Design review of a minibinder against a MarR family regulator

The target was a MarR family transcriptional regulator from Eubacteriales, possibly one domain of it: MNNISKDKSKELLSAISKINKLAHNGFRKNNMSHREFMFLKAINYLKNNDDAKECPFKGVKASDLSKFLMVTKPAISKVINILEEKGFVIRIADNSDRRVVYINMTKAGEDILEKETEKFQEFTHRIVEKMGEEDTDEMIRLFKKMYDSIKEIEKEDSIKEEHEWEN

The starting design was an 85-residue minibinder: SILQRAIRFVKKFAKDNGLTDKQKDRILDNAYFVIFKFTSVTGNDELFDGESDEPKSLIEQIALTLVYLFSYAYLFAVKNGEEDD

Folding the sequences together gives this model.
């Protein structure tokens, strides 16, 4: 790797890290952490997905949420406790099996999910306004080019692994 | 789904690079942020949907690209002092 590629890699990673911090910290200052937003969004998605479970609207099973998010049940309980304390969800135990817990969003939970969604949509819209249409289109093209480059690297690495195995 | 692919990537990335559980949680949060916020912008639950984890749409491709880049940028920051935060 020459010095120019090495310097550009450092500049790229630094720029991405700064953008990540801005997006992460700016949104956190409001009323909801990323994890809390994620849980509400996932609960909302799962309640609308009839293929997963056929329930008269009792809520989303904690086990299904755990499976969907690939997060342990203790980690689910931790975030659900926070959301419940804030009044955004409630827990309902199954009358026939106490090991089954349903999570249901309250009206306040639905309202905050919608509000936070609109805030992020507005934020992105303002970014596009500041960048302008032409620069936004170029950024989108460059992201796709980067994705294609990553895919090419992954393919090259898989081929190298196969050859090393056969040797 | 794209969500599950992103989570599998982050877990493997953390293991391969010897990250602590706290550091792994940090890049998991980045992946969650990207995936769930992107569905908020598009109004499209495509990133959660389906059994395929092949990213065919532009939004899926961009989302995975950002998950990869945020993970590598975080590792870079950790190796250079972590106090870049």
């Amino acid at each position: 790797m020459n010095n120019i590629s090495k310097d550009k890699s450092k500049e790229l990673l630094s720029a991405i890290s700064k953008i990540n911090k801005l997006a992460h910290n700016g949104f956190r200052k409001n009323n909801m952490s990323h994890r809390e937003f994620m849980f509400l969004k996932a609960i909302n998605y799962l309640k609308n997905n009839d293929d997963a479970k056929e329930c008269p609207f009792k809520g989303v099973k904690a086990s299904d949420l755990s499976k969907f998010l690939m997060v342990t049940k203790p980690a689910i309980s931790k975030v659900i406790n926070i959301l419940e304390e804030k009044g955004f969800v409630i827990r309902i135990a199954d009358n026939s099996d106490r090991r089954v817990v349903y999570i249901n969003m309250t009206k306040a939970g639905e309202d905050i999910l919608e509000k936070e969604t609109e805030k992020f949509q507005e934020f992105t819209h303002r970014i596009v306004e500041k960048m302008g249409e032409e620069d936004t289109d170029e950024m989108i093209r460059l992201f796709k080019k980067m994705y294609d480059s990553i895919k090419e690297i992954e393919k090259e690495d898989s081929i190298k692994e196969e050859h090393e195995w056969e040797n | 789904s794209i969500l599950q692919r992103a989570i599998r990537f982050v877990k493997k990335f953390a293991k391969d690079n010897g990250l602590t559980d706290k550091q792994k949680d940090r890049i998991l949060d980045n992946a969650y942020f990207v995936i769930f916020k992107f569905t908020s912008v598009t109004g499209n639950d495509e990133l959660f949907d389906g059994e395929s984890d092949e990213p065919k749409s532009l939004i899926e491709q961009i989302a995975l690209t950002l998950v990869y880049l945020f993970s590598y940028a975080y590792l870079f920051a950790v190796k250079n002092g972590e106090e870049d935060d």

The site was almost entirely helical. Binder helix 1 lay against target Phe68 and Met70, while helix 2 crossed target His34, Phe37, Met38 and Lys41 and reached Phe120. Binder helix 3 met target Tyr45, and helix 4 covered a largely nonpolar surface that included target Ile16, Phe143 and Met146.

All structures and binding effects were computed, not measured, and may be mistaken. Every substitution was in the binder, and each step was built on and compared with the best design so far, called the working design.

Step 1. The substitution p.Glu51Asp shortened a loop residue that had no lasting contact with the target. It made predicted binding no different and was not kept. Aspartate also stayed clear of the target, so preserving the charge away from the interface probably changed little.

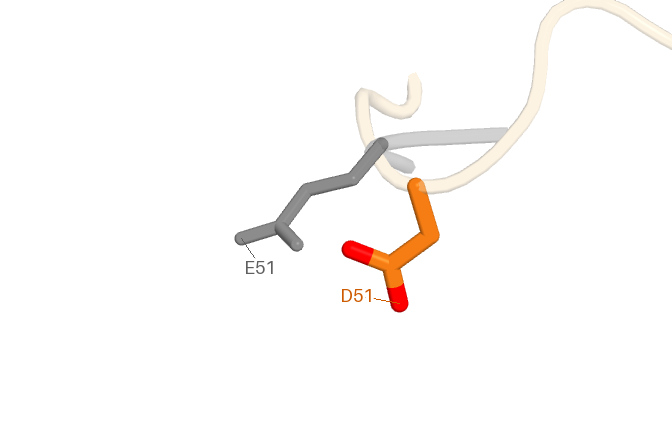
The p.Glu51Asp site, with the old side chain gray and the new one orange; target residues, blue in close-ups, were too distant to draw. Each close-up shows one of several predicted models, with close polar atoms joined by dashes; some don't hold up in repeat predictions, and the text doesn't count them.

Step 2. This step paired p.Phe33Tyr, at a ring touching target Ala23 and His34, with p.Tyr68Leu, beside target Ile150. The predicted call was no appreciable effect on binding, and the working design stood. Both new residues retained those partners, and binder Tyr33 added target Phe27, while binder Ala73 lost target Leu13. The gain and loss may have balanced.

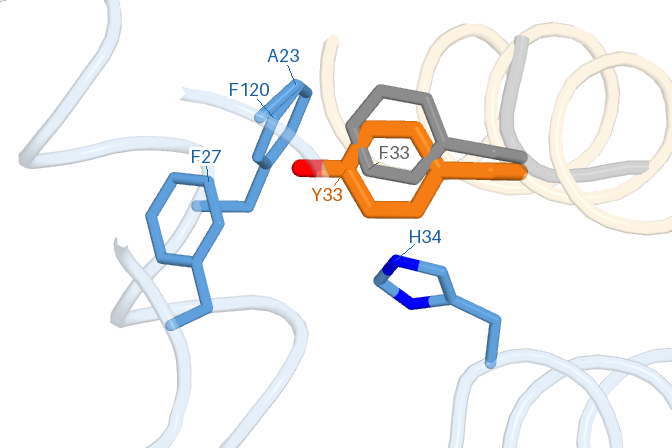
The p.Phe33Tyr substitution among target Ala23, Phe27, His34 and Phe120.

Step 3. Under evaluation were p.Arg26Lys and p.Ala73Arg. The original arginine had rested on target His24, and the alanine on target Leu13, Ile16 and Ser17. The result was modelled as a looser binder and dropped. Binder Lys26 held no stable contact, and Arg73 kept only target Ser17, now with a hydrogen bond. Binder Phe36 also lost some packing. Either the missing His24 contact or a long, charged residue in alanine's place could have been responsible.

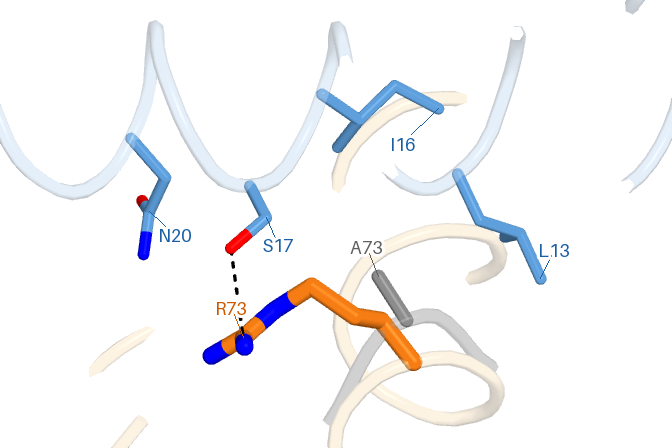
The p.Ala73Arg substitution beside target Leu13, Ile16, Ser17 and Asn20.

Step 4. The substitution p.Phe36Leu replaced a ring lying against target Phe37, Met38, Lys41, Ala42 and Leu69. It made predicted binding stronger and entered the working design. Leucine gave up target Ala42 and Leu69 but added His34. In helix 1, binder Leu3 gained target Met38, binder Ile7 gained target Leu69, and binder Gln4 hydrogen-bonded to the backbone of target Phe68. A smaller side chain probably let that helix settle closer.

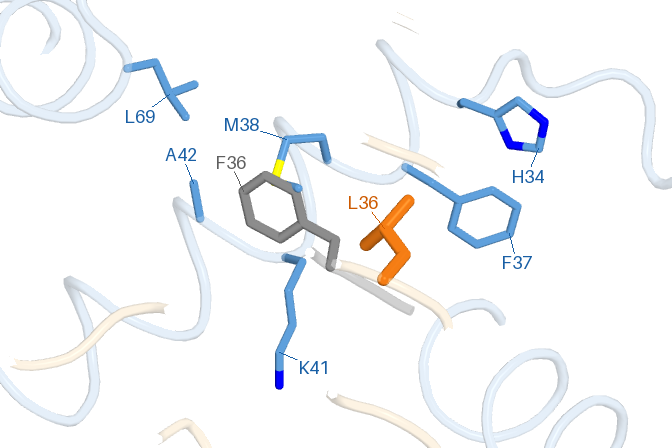
The p.Phe36Leu substitution among target His34, Phe37, Met38, Lys41, Ala42 and Leu69.

Step 5. Next, p.Ser40Gly removed a side chain that touched target Thr117 and Phe120, at a residue whose backbone hydrogen-bonded to target Gln121. The prediction was essentially unchanged binding, so serine stayed. Glycine lost the packing but preserved the backbone bond, suggesting that the serine side chain contributed little.

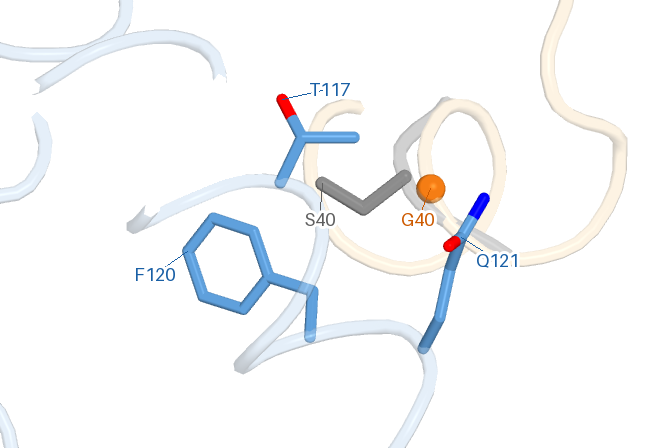
The p.Ser40Gly substitution beside target Thr117, Phe120 and Gln121.

Step 6. The same serine, beside target Thr117, Phe120 and Gln121, was changed by p.Ser40Thr. The resulting binder was predicted to be far looser than the working design and was discarded. Threonine retained all of serine's contacts, and the loss of a backbone hydrogen bond from binder Phe48 to target Tyr45 hardly explained so large a drop. Since glycine was tolerated, the branched side chain may have crowded a close approach.

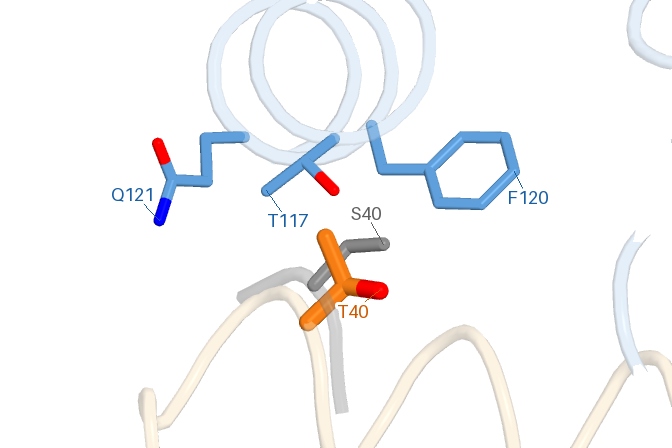
The p.Ser40Thr substitution beside target Thr117, Phe120 and Gln121.

Step 7. Here p.Gln4Leu accompanied p.Phe48Leu. The glutamine had touched target Met70 and bonded to the Phe68 backbone, while the phenylalanine had met target Met38, Lys41, Tyr45 and Phe68. The pair made computed binding much weaker and was rejected. Both leucines lost target Phe68, and the backbone bond to target Tyr45 disappeared. Leucine has neither an amide's hydrogen bonding nor a ring's reach, so either substitution could have contributed.

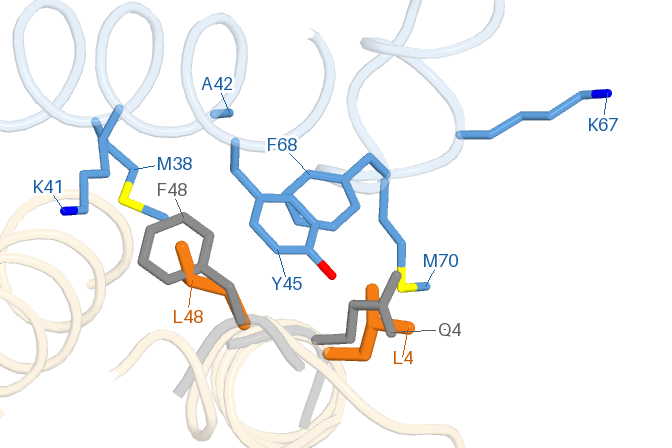
The p.Phe48Leu and p.Gln4Leu substitutions with target Met38, Lys41, Tyr45, Phe68 and Met70.

Step 8. This step combined p.Val41Ile, at a residue touching target Phe120 and Thr124, with p.Asp45Pro, at one that met target Tyr45 and formed a salt bridge with Lys41. The predicted call was greatly reduced binding, and neither was kept. Isoleucine lost target Thr124, and proline lost the salt bridge. Proline may also have disturbed binder helix 3, though the two substitutions were not tested apart.

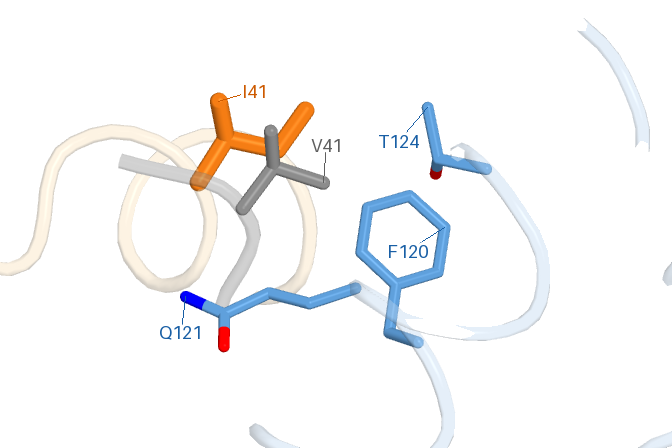
The p.Val41Ile substitution near target Phe120, Gln121 and Thr124.

Step 9. Evaluated next was p.Leu58Glu, where leucine had leaned on target Ile140 and Lys144. The variant was modelled as about as tight a binder as the working design, which remained in place. Glutamate kept only target Lys144, without forming a salt bridge. The nonpolar contact with Ile140 was apparently dispensable.

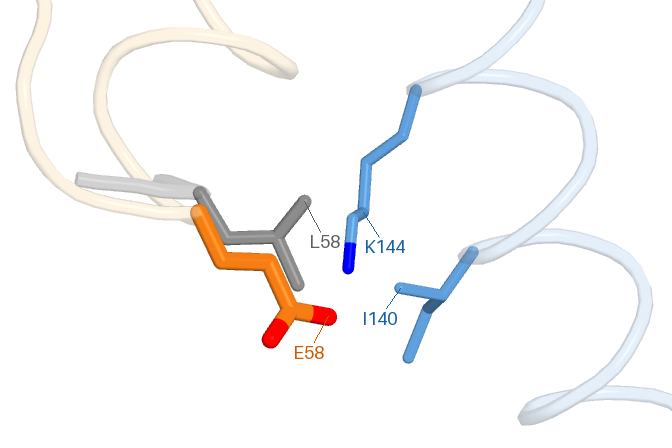
The p.Leu58Glu substitution beside target Ile140 and Lys144.

Step 10. The substitution p.Gln61Glu put a charge on a residue lying against target Lys144 and Tyr147. It left expected binding about the same and was not adopted. Glutamate retained Tyr147 and formed a salt bridge with Lys144, but also sat near target Asp148. Repulsion there plausibly cancelled the new attraction.

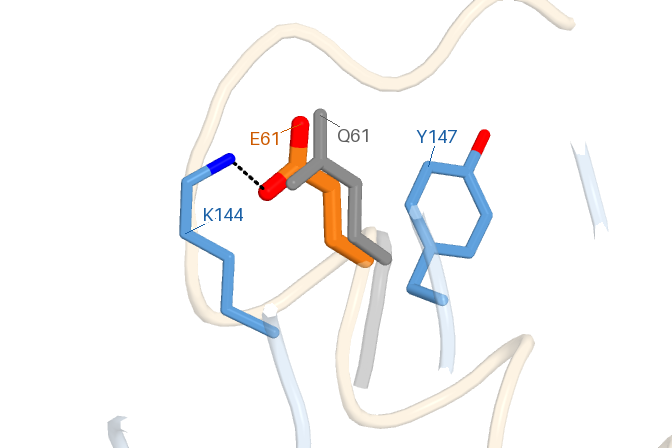
The p.Gln61Glu substitution beside target Lys144 and Tyr147.

Step 11. The next pair was p.Ile7Pro, at a residue touching target Leu69 and Met70, and p.Glu54Gln, at a loop residue grazing target Lys151. The prediction was a large loss of binding, and the pair was dropped. Neither new residue held a contact, and binder Gln4 and Lys11 lost their hydrogen bonds to the target backbone. Proline lacks the backbone NH that a helix needs, so distortion of helix 1 was a likely, though unisolated, cause.

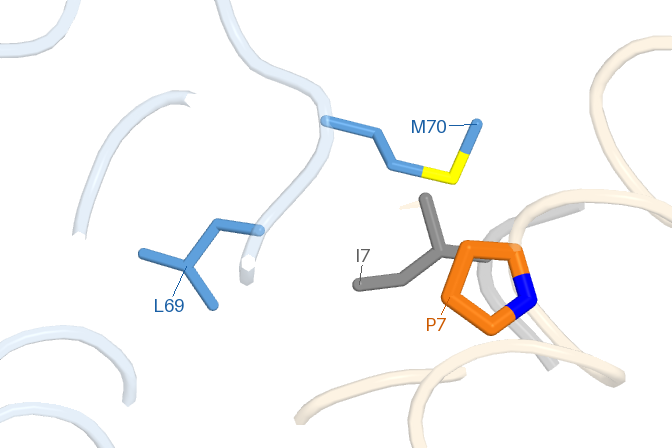
The p.Ile7Pro substitution near target Leu69 and Met70.

Step 12. Under review were p.Arg8Val, beside target Met70, and p.Asp49Asn, where aspartate had packed against and hydrogen-bonded to target Tyr45. The variant was computed to bind about as tightly as the working design and was set aside. Valine still met Met70, while asparagine only brushed Tyr45, suggesting that the aspartate's hydrogen bond was worth little.

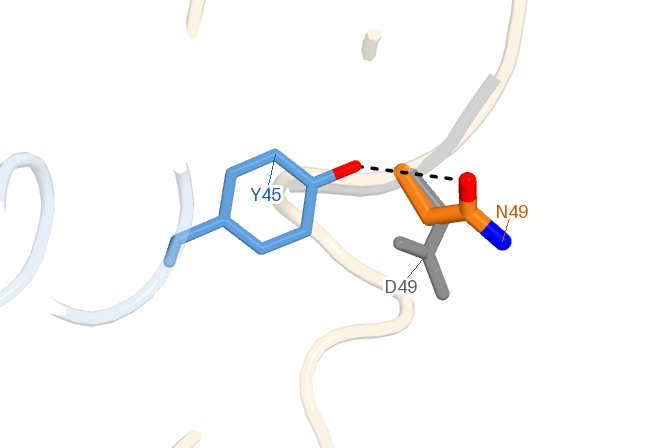
The p.Asp49Asn substitution beside target Tyr45.

Step 13. The substitution p.Asp49Ile replaced the same partner of target Tyr45, alongside p.Thr65Trp at a residue touching target Met146. Together they made predicted binding far weaker and were discarded. Isoleucine met Tyr45 without a hydrogen bond, and tryptophan added target Ile150. However, binder Leu3 lost target Phe68, and binder Ser40 lost target Phe120. The bulky indole or the branched isoleucine may have shifted how the binder sat.

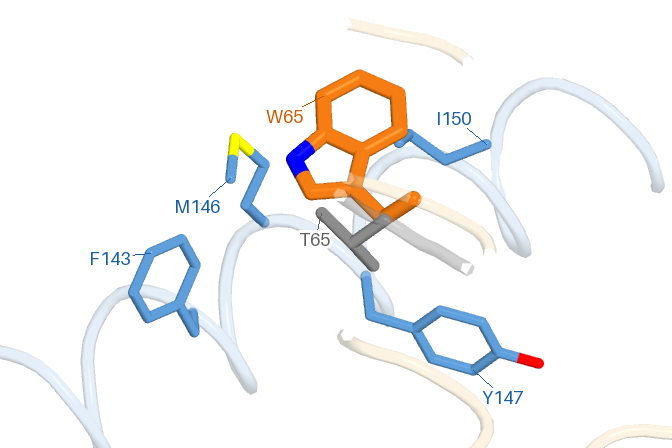
The p.Thr65Trp substitution among target Phe143, Met146, Tyr147 and Ile150.

Step 14. This step examined p.Phe76Leu, at a ring resting on target Lys10 and Leu13. The predicted call was no real change in binding, and phenylalanine stayed. Leucine held only target Leu13, which appeared sufficient at this end of the interface.

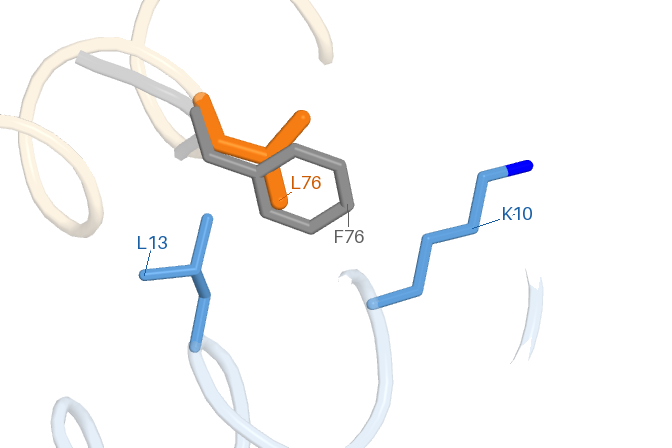
The p.Phe76Leu substitution beside target Lys10 and Leu13.

Step 15. Assessed together were p.Asp49Phe, at the aspartate bonded to target Tyr45, and p.Glu54Asp, at the glutamate skimming target Lys151. The result was predicted to be a tighter binder, and both entered the working design. Binder Phe49 spread across target Met38, Lys41, Tyr45 and Phe68, taking over the first two from binder Phe48. Binder Glu46 gained a hydrogen bond to target Tyr45, while binder Asp54 had no stable partner. Aromatic packing was a plausible explanation, but neither substitution was tested alone.

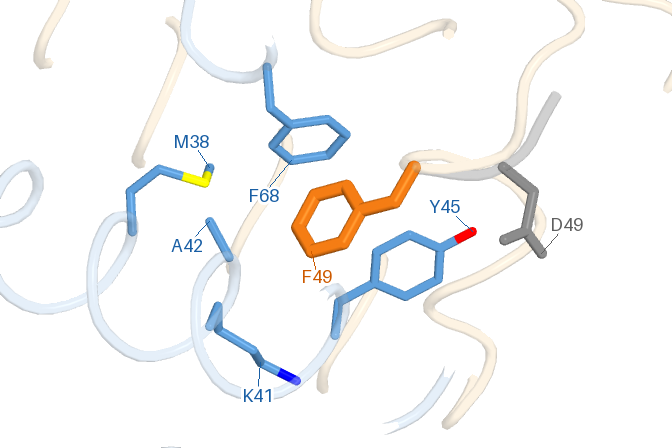
The p.Asp49Phe substitution among target Met38, Lys41, Ala42, Tyr45 and Phe68.

Step 16. The substitution p.Leu36Asn replaced a leucine touching target His34, Phe37, Met38, Lys41 and Phe120. It made modelled binding no different, so leucine stayed. Asparagine kept target Phe37, Met38 and Lys41 and hydrogen-bonded to the His34 backbone. Target Lys41 traded its salt bridge with binder Asp45 for hydrogen bonds to binder Thr39 and Ser40. Taken with step 4, this suggested that moderate size mattered more here than hydrophobicity.

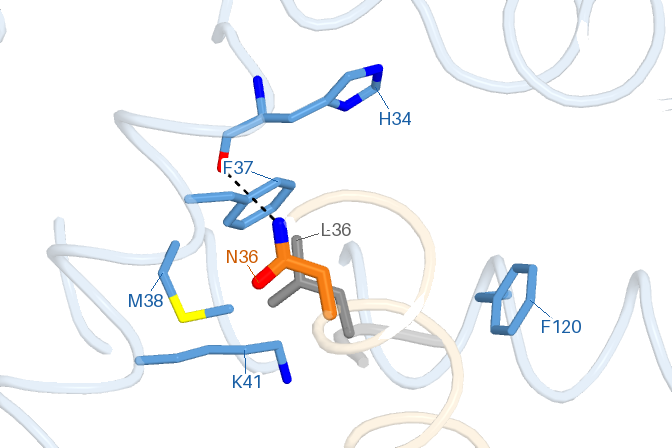
The p.Leu36Asn substitution among target His34, Phe37, Met38, Lys41 and Phe120.

Step 17. Next came p.Ile62Asp, where isoleucine had lain against target Phe143. The prediction was reduced binding, and the substitution was rejected. Aspartate still touched that ring, so the cost probably came from drawing a charged group out of water and onto a nonpolar surface.

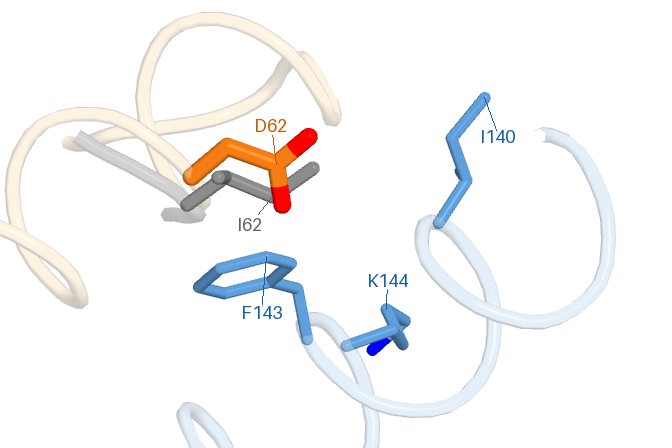
The p.Ile62Asp substitution near target Ile140, Phe143 and Lys144.

Step 18. Under evaluation was p.Lys37Leu, where lysine had touched target Phe120 and hydrogen-bonded to Thr124. The resulting binder was predicted to be tighter and became the working design. Leucine kept Phe120 without the hydrogen bond, while binder Asp29 exchanged its salt bridge with target Arg35 for contact with target His34. The contacts alone did not explain the gain, but removing a charge from beside an aromatic ring may have lowered the cost of shedding water.

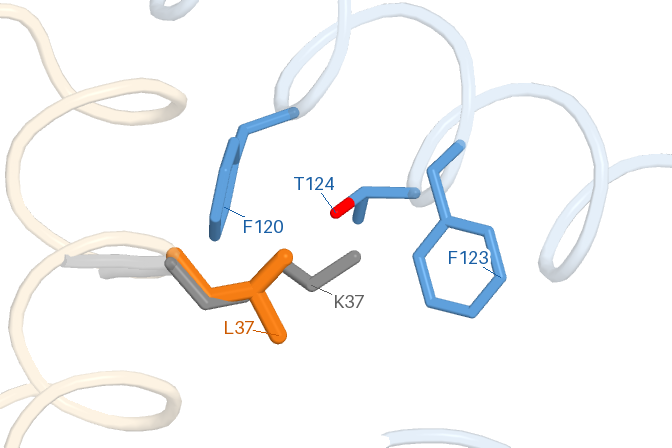
The p.Lys37Leu substitution beside target Phe120, Phe123 and Thr124.

The best design overall carried p.Phe36Leu, p.Lys37Leu, p.Asp49Phe and p.Glu54Asp. It had a confidently modelled interface and was predicted to bind far better than the starting design.

Its sequence was: SILQRAIRFVKKFAKDNGLTDKQKDRILDNAYFVILLFTSVTGNDELFFGESDDPKSLIEQIALTLVYLFSYAYLFAVKNGEEDD

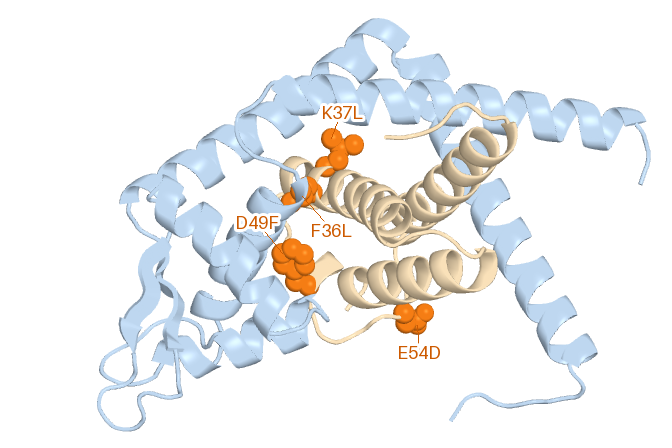
The whole final complex, with the target pale blue, the binder pale orange and side chains that differ from the start as orange spheres.

At the center of the site, the predictions favored a medium-sized side chain at binder position 36, against target Phe37, Met38 and Lys41, with leucine and asparagine faring alike. Beside target Phe120, they favored leucine over lysine at binder position 37, and serine or glycine at 40. Against target Phe143, binder position 62 did better with a nonpolar residue. An aromatic ring at binder position 49, facing target Tyr45 and Phe68, was favored in combination with binder Asp54. Binder positions 51, 58, 61 and 76 tolerated the single substitutions tried.

The predictions argued against threonine at binder position 40 and aspartate at 62. Less certainly, because the evidence came from pairs, they disfavored proline at binder positions 7 and 45 and bulky residues at 65 and 73. With the same caveat, they favored keeping binder Phe48 and the hydrogen bonds from helix 1 to the backbone of target Phe68 and Met70. Overall, predicted binding appeared to benefit more from well-fitted, uncharged packing than from added salt bridges or hydrogen bonds.